User: The target is an AlpA family phage regulatory protein from Alteromonadaceae, possibly just one domain of it. The binder is a nanobody, and both chains are numbered sequentially as shown.
Target sequence: MTDVTILRLPEVLLKSGSKRSTLWQHIKAGLFVPPIKLGGRSSGFIKHEVDAIIAAHAVGMDDKEVKDLVVKLVEKRKESASKLLQELVA
Starting nanobody: EVQLQASGGGFVQPGGSLRLSCAASGYDLSDLNIGWFRQAPGKEREFVSAIGTPLVSVTYYADSVKGRFTISRDNSKNTVYLQMNSLRAEDTATYYCAPGYYFPRGRNADDYDYWGQGTQVTVSS

Predicted starting complex, target first:
């Protein structure tokens, strides 16, 4: 978690080639990672998570495989935060 | 707004070759899956070929172009190429490149919003 790049919505739409409504439908369906809140009304996406989903499509993963990947990415997001907190408390 | 720019089209005889280029200024194409589509007058835009990010290094081709077209990427020039050999009259179309998922269900052009200008390829004797 030492090198996290944040993408904003316009760049995510570009990378996926998607309309805004389509991206939101994919997030709702579990086919894309949810954004993270950056404070105030700002949101962003974690670049390596977005890139993983794009790579998954490149290798021909189906919807079930992409949904499983999204679950793993979100779990990894929490695990990384927990490890950092453990290092700071210890 | 960033759009991918296709170039390199032209007029060519059957059996000839052309190389198309897909570029964008101000954006690193190595972060994108890039697909080529083509559209002949009165027809729907159809999938031609796609290349994955360098991380994955995969390519796909429509059956109608397999063995004749080669997609490639030159990251030092921030460009994706479509080498078209053994061209036929049926290859006449406007060719577009765009970012997107493309694999395996990304072949429906209606799902995409980021089309730049196309480049015309005309194959005629």
């Amino acid at each position: 978690m030492t090198d996290v790049t944040i993408l904003r919505l316009p760049e995510v739409l570009l990378k996926s080639g998607s309309k805004r409504s389509t991206l939101w439908q994919h997030i709702k369906a579990g086919l894309f990672v949810p954004p993270i809140k950056l404070g105030g009304r700002s949101s962003g996406f974690i670049k390596h998570e977005v890139d993983a989903i794009i790579a998954a499509h490149a290798v021909g993963m189906d919807d079930k495989e992409v949904k499983d990947l999204v679950v793993k990415l979100v779990e990894k997001r929490k695990e990384s935060a927990s490890k950092l907190l453990q290092e700071l408390v210890a | 707004e960033v759009q991918l720019q296709a170039s390199g089209g032209g007029f060519v005889q059957p059996g000839g070759s052309l190389r198309l280029s897909c570029a964008a200024s101000g954006y690193d194409l190595s972060d994108l899956n890039i697909g080529w589509f083509r559209q002949a007058p009165g027809k729907e835009r159809e999938f031609v070929s796609a290349i994955g990010t360098p991380l994955v290094s995969v390519t796909y081709y429509a059956d109608s172009v397999k063995g004749r077209f080669t997609i490639s990427r030159d990251n030092s020039k921030n460009t994706v190429y479509l080498q078209m050999n053994s061209l036929r009259a049926e290859d006449t179309a406007t060719y577009y490149c765009a970012p997107g998922y493309y694999f395996p269900r990304g072949r429906n052009a209606d799902d995409y919003d980021y089309w730049g200008q196309g480049t015309q390829v005309t194959v005629s004797s």
How does this template sit?

Model: Every structure here is modelled, and every effect on binding comes from a computed interface score, not an experiment. In the model, CDR1 offers Y27 to the target's E11 and L14, D31 to its K15 and K47, L32 to K15, and N33 to the backbone of I54. In CDR2, V56 and V58 lie against A58. In CDR3, Y101 nestles among S16, F32, I54 and H57, R105 pairs with D63, and Y112 and Y114 cover G17 and the L13/L14 patch. Framework residues V2 and Y60 add contacts to L14 and A58.

User: The first candidate combines Y27F, G52A and G100D. Y27 hydrogen-bonds to E11 and rests on L14, while G52 and G100 only skim A58 and the K15–G17 stretch. What happens?

Model: It is predicted to bind more weakly, so the template stays. No reliable pose shows the new contacts. Phenylalanine cannot keep tyrosine's hydrogen bond to E11, a likely cost, but the three mutations can't be separated.

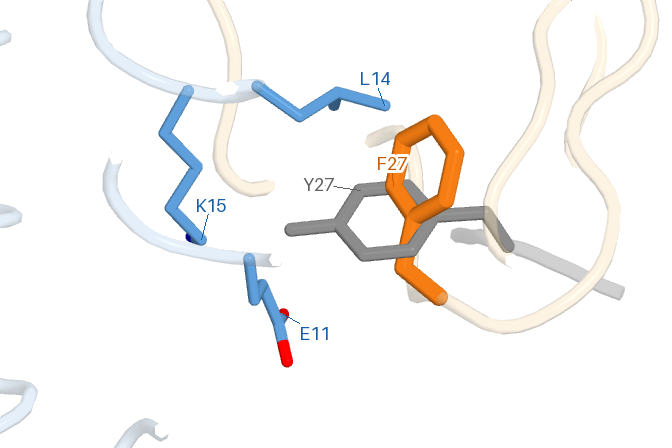
Y27F in close-up, with the old side chain gray, the new one orange and target residues E11, L14 and K15 blue. In every panel, a dashed line is a polar contact in that particular model; only those that persist from model to model count as bonds in the text.

User: Next, N33G alone. N33's side chain hydrogen-bonds to the backbone of the target's I54.

Model: This candidate comes out behind in the prediction, and the template is kept. The new pose is uncertain, but glycine has no side chain to make that hydrogen bond, which probably explains the loss.

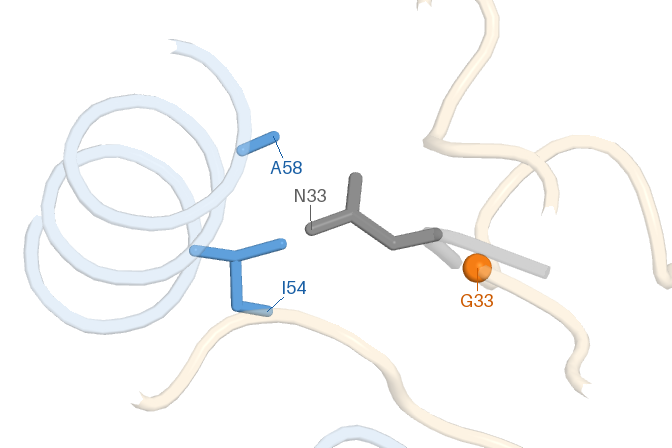
N33G in close-up, beside target residues I54 and A58.

User: What about N33I, Y101S and P104N together? Y101 fills the space among S16, F32, I54 and H57, and P104 lightly meets H57.

Model: Predicted binding is reduced, and the template is unchanged. The model places none of the three dependably. Serine is much smaller than tyrosine and has no aromatic ring, so lost packing at 101 may contribute, as may isoleucine's inability to replace N33's hydrogen bond.

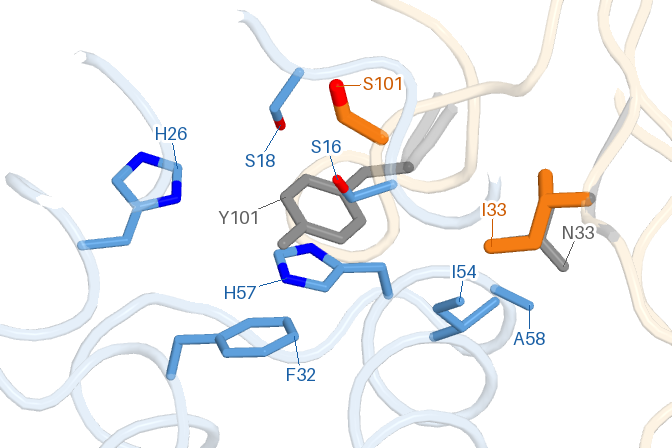
Y101S and N33I, laid onto the earlier design's pose, near target residues S16, S18, H26, F32, I54, H57 and A58.

User: Now N33R, Y112L and D113K. Besides N33's bond to I54, Y112 covers G17 and D113 sits near K19.

Model: The candidate is predicted to bind much more weakly, so it is dropped. Its contacts are unresolved. One plausible factor is D113K, which puts a positive charge near the target's positive K19, though the other two mutations may matter as much.

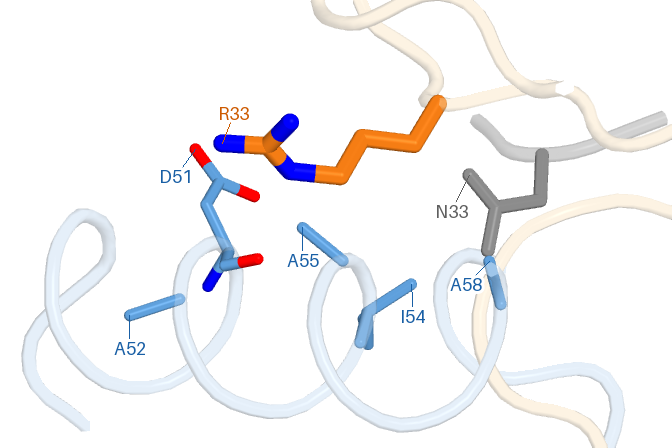
N33R in close-up, near target residues D51, A52, I54, A55 and A58.

User: F103Y is a single mutation in CDR3, where F103 just reaches H57.

Model: Predicted binding is essentially unchanged, and the template stays. Y103 lightly touches H57 and A58, while the salt bridge to D63 passes from R105 to R107. Both residues are aromatic and similar in size, which fits the small effect.

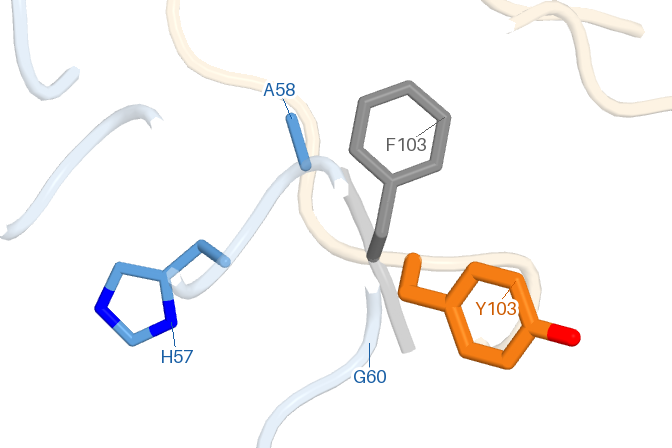
F103Y in close-up, with target residues H57, A58 and G60.

User: And D113F, by itself? D113 has only a light contact with K19.

Model: The mutation is predicted to weaken binding greatly, and the template remains. The new side chain has no trustworthy pose. Phenylalanine gives up a negative charge near a lysine, a likely part of the cost, although so light a contact doesn't explain the size of the drop.

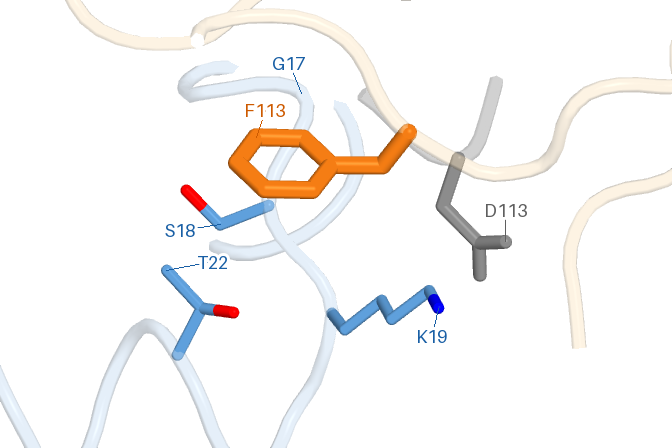
D113F in close-up, around target residues G17, S18, K19 and T22.

User: L32D puts a negative charge beside K15, where L32 now packs. Does that help?

Model: No: predicted binding is much reduced, and L32 stays in the template. The aspartate's contacts can't be read with confidence. Leucine probably serves here by covering the nonpolar part of K15's side chain, which a small charged residue does poorly, even next to a lysine.

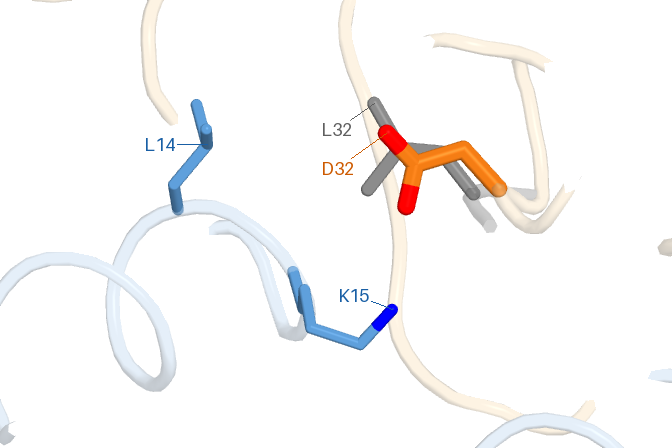
L32D, laid onto the earlier design's pose, with target residues L14 and K15.

User: The next candidate carries N33F, R105V and Y114H. R105 forms a salt bridge with D63, and Y114 packs on L13 and L14.

Model: It comes out behind in the prediction, leaving the template as it was. No dependable contacts emerge. Valine has no charge to pair with D63, so R105V is a reasonable suspect, but nothing here isolates it.

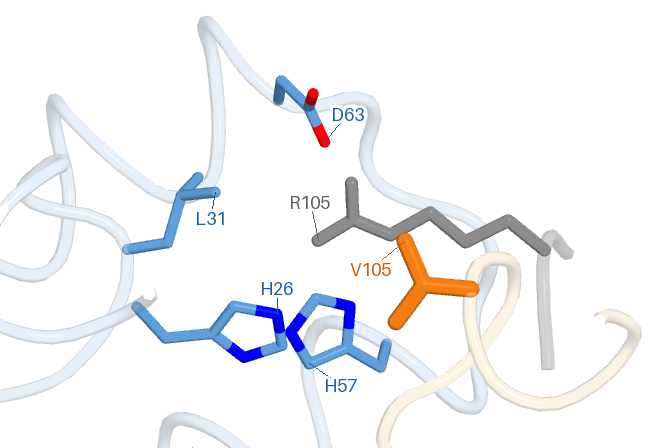
R105V in close-up, with target residues H26, L31, H57 and D63.

User: Y27M is tried alone, in place of the tyrosine that meets E11 and L14.

Model: This one is predicted to bind more weakly, so Y27 is retained. Methionine's pose is unclear. It is nonpolar and could still suit L14, but it lacks the hydroxyl that lets tyrosine hydrogen-bond to E11, which may be what is missed.

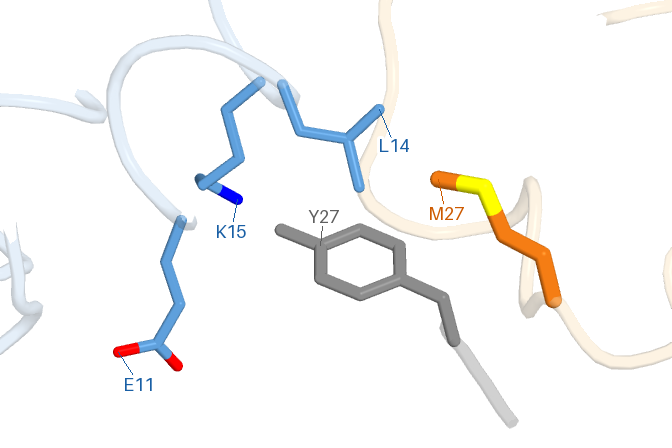
Y27M in close-up, beside target residues E11, L14 and K15.

User: G100V adds a side chain where glycine skims K15, S16 and G17.

Model: The prediction barely moves, and the template is kept. V100 lightly touches S16 only, while neighbouring P99 now packs on G17. One modest contact may be standing in for another.

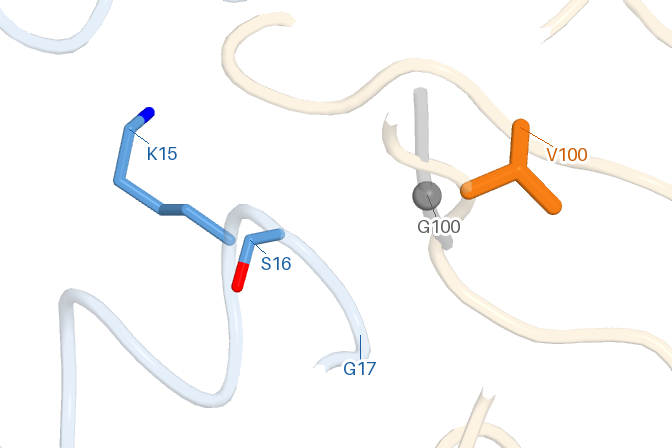
G100V in close-up, near target residues K15, S16 and G17.

User: What does G52D do in CDR2, where G52 lies close to A58?

Model: Predicted binding falls sharply, and the template keeps G52. The aspartate has no well-defined pose. A likely reason is that a charged side chain finds no partner beside nonpolar A58, where glycine takes up almost no room.

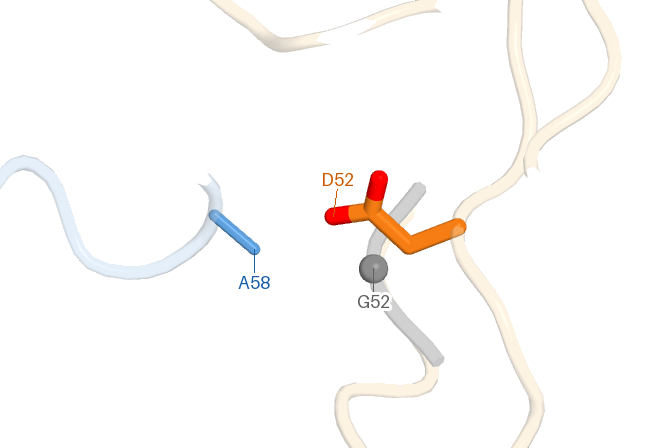
G52D in close-up, with target residue A58.

User: D111S removes a charge from a residue that brushes G17, S18 and K19.

Model: Predicted binding is about the same, so the template doesn't change. S111 gains a backbone-to-backbone hydrogen bond with K19, while V56 loses its packing on A58. That new bond doesn't depend on the side chain, which may help explain why serine is tolerated.

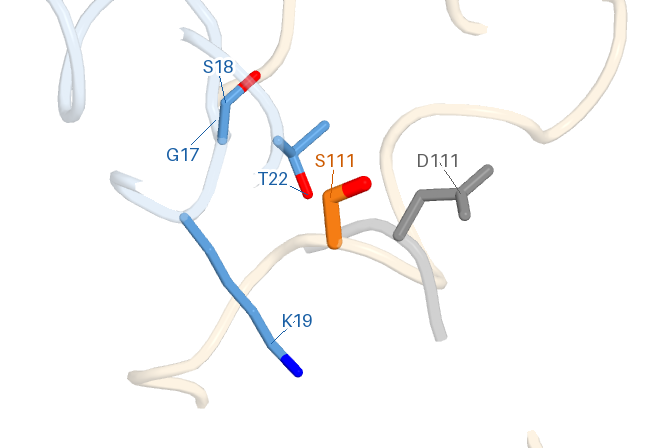
D111S in close-up, around target residues G17, S18, K19 and T22.

User: Then V56E, G100A and D111E together. V56 packs on A55, A58 and V59, and the other two make light contacts.

Model: The trio is predicted to weaken binding, and none of it is carried forward. The new contacts are unresolved. Glutamate's charge suits a nonpolar patch poorly, so V56E is the likeliest culprit, though it was never tested alone.

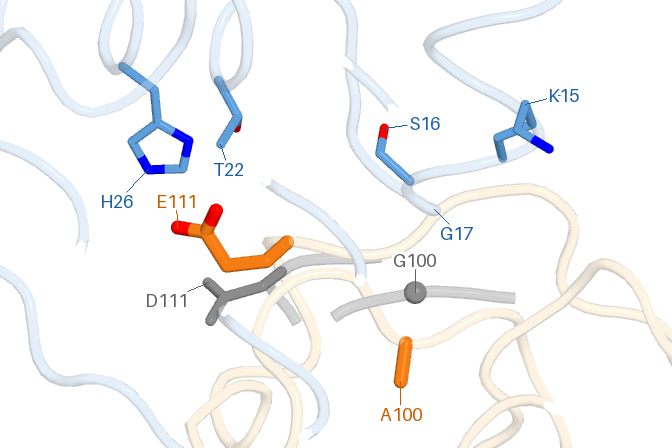
D111E and G100A in close-up, near target residues K15, S16, G17, T22 and H26.

User: How about Y27S, F103Y and R105Y? That alters the contacts to E11 and L14, to H57, and to D63.

Model: The candidate is predicted to bind much more weakly, and the template holds. No new contact is placed with confidence. F103Y alone made almost no difference, so suspicion falls on the other two: Y27S loses an aromatic ring, and R105Y loses the charge facing D63.

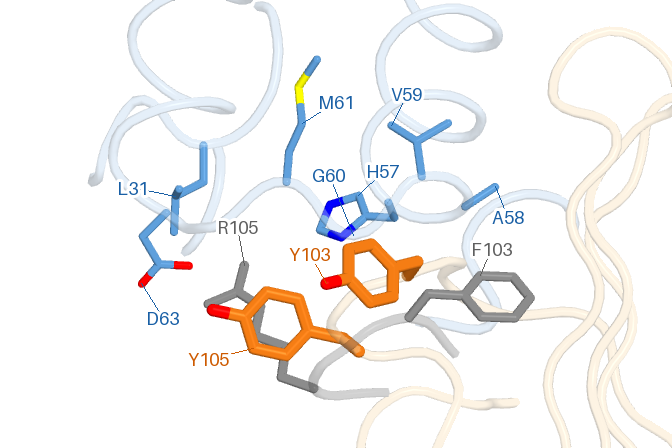
R105Y and F103Y, laid onto the earlier design's pose, with target residues L31, H57, A58, V59, G60, M61 and D63.

User: D31E keeps the negative charge that bridges K15 and K47. D31's backbone also hydrogen-bonds to K15.

Model: This candidate is predicted to bind far more tightly and becomes the new template, so E31 is carried forward. E31 keeps the backbone bond and both salt bridges, though it also comes near the like-charged D51, and D111 now packs on T22. Glutamate's longer side chain may suit the two lysines better, but the contacts don't account for so large a gain.

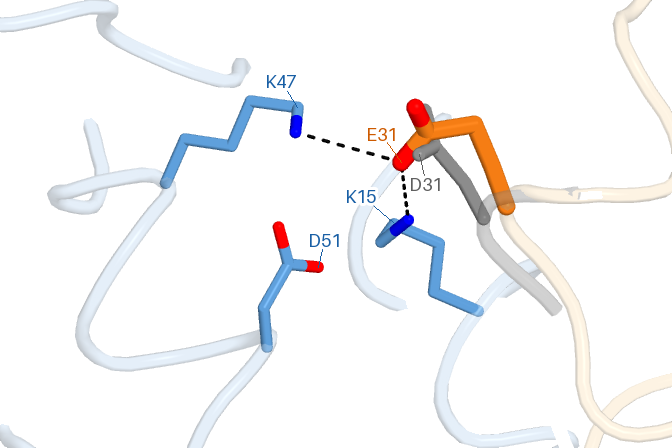
D31E in close-up, with target residues K15, K47 and D51.

User: On that E31 template, P104 packs on G60. What does P104N do?

Model: Predicted binding is roughly level, so P104 stays. N104's side chain hydrogen-bonds to the backbone of M61, but the proline's packing is gone and F103 no longer packs on A58. The gain and losses may offset each other.

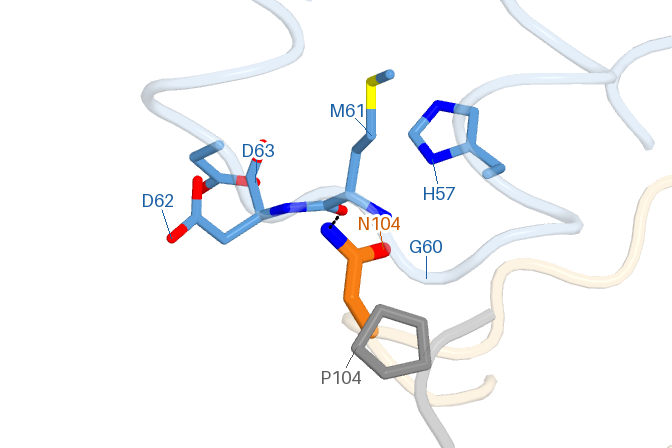
P104N in close-up, around target residues H57, G60, M61, D62 and D63.

User: Now N33S, P104F and Y114L together, still with E31. N33 bonds to I54's backbone, P104 packs on G60, and Y114 on L13 and L14.

Model: The candidate comes out ahead in the prediction, and all three mutations join the template. F104 packs on H57 and A58, S33 only grazes I54, L114 has no lasting target contact, and F103 again loses A58. The new aromatic packing at 104 is the likeliest source of the gain, but no single mutation can be credited.

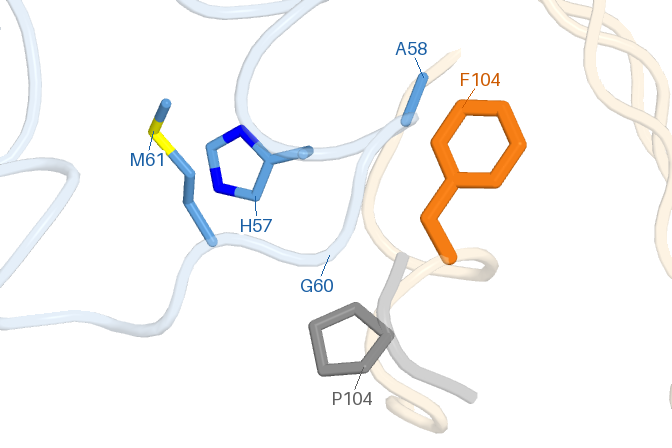
P104F in close-up, with target residues H57, A58, G60 and M61.

User: So which design finishes best?

Model: That last one, with D31E, N33S, P104F and Y114L. It is predicted to bind far more tightly than the starting design, and its modelled interface is moderately reliable.
Final nanobody: EVQLQASGGGFVQPGGSLRLSCAASGYDLSELSIGWFRQAPGKEREFVSAIGTPLVSVTYYADSVKGRFTISRDNSKNTVYLQMNSLRAEDTATYYCAPGYYFFRGRNADDYDLWGQGTQVTVSS

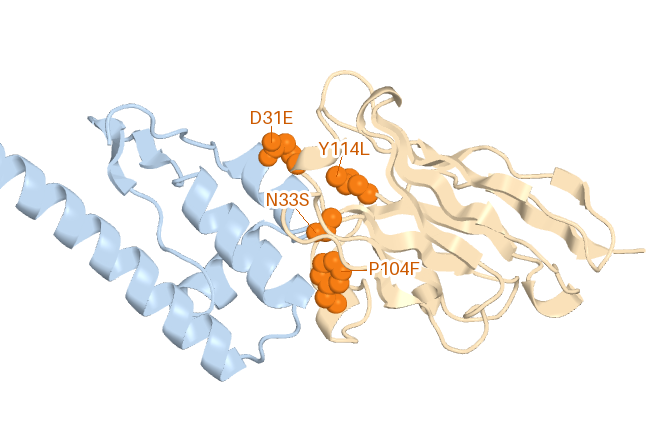
The whole final complex, with the target pale blue, the binder pale orange and the side chains that differ from the start shown as orange spheres.

User: What does this target want from a binder?

Model: The predictions favor a negative charge at 31, facing K15 and K47, with glutamate well ahead of aspartate. They favor tyrosine at 27, for E11 and L14, and a nonpolar residue at 32, where aspartate fares badly. Position 52 is best left as glycine beside A58, and D113 is best kept near K19.

Other lessons are less certain because the mutations came in groups. An aromatic residue at 101 appears to suit the pocket lined by S16, F32, I54 and H57, and phenylalanine at 104 seems to suit H57 and A58. Arginine at 105 probably helps by pairing with D63, as R107 also does in the final model. V56 likely needs to stay nonpolar. At 33, glycine alone is unfavorable, and isoleucine, arginine and phenylalanine appear only in weaker groups. Serine appears in a stronger one, so asparagine's hydrogen bond is not strictly required.

Some positions are forgiving: F103Y, G100V and D111S each change little alone. Above all, the predictions advise against putting charge on the nonpolar patches or losing the charges that face the target's lysines and D63.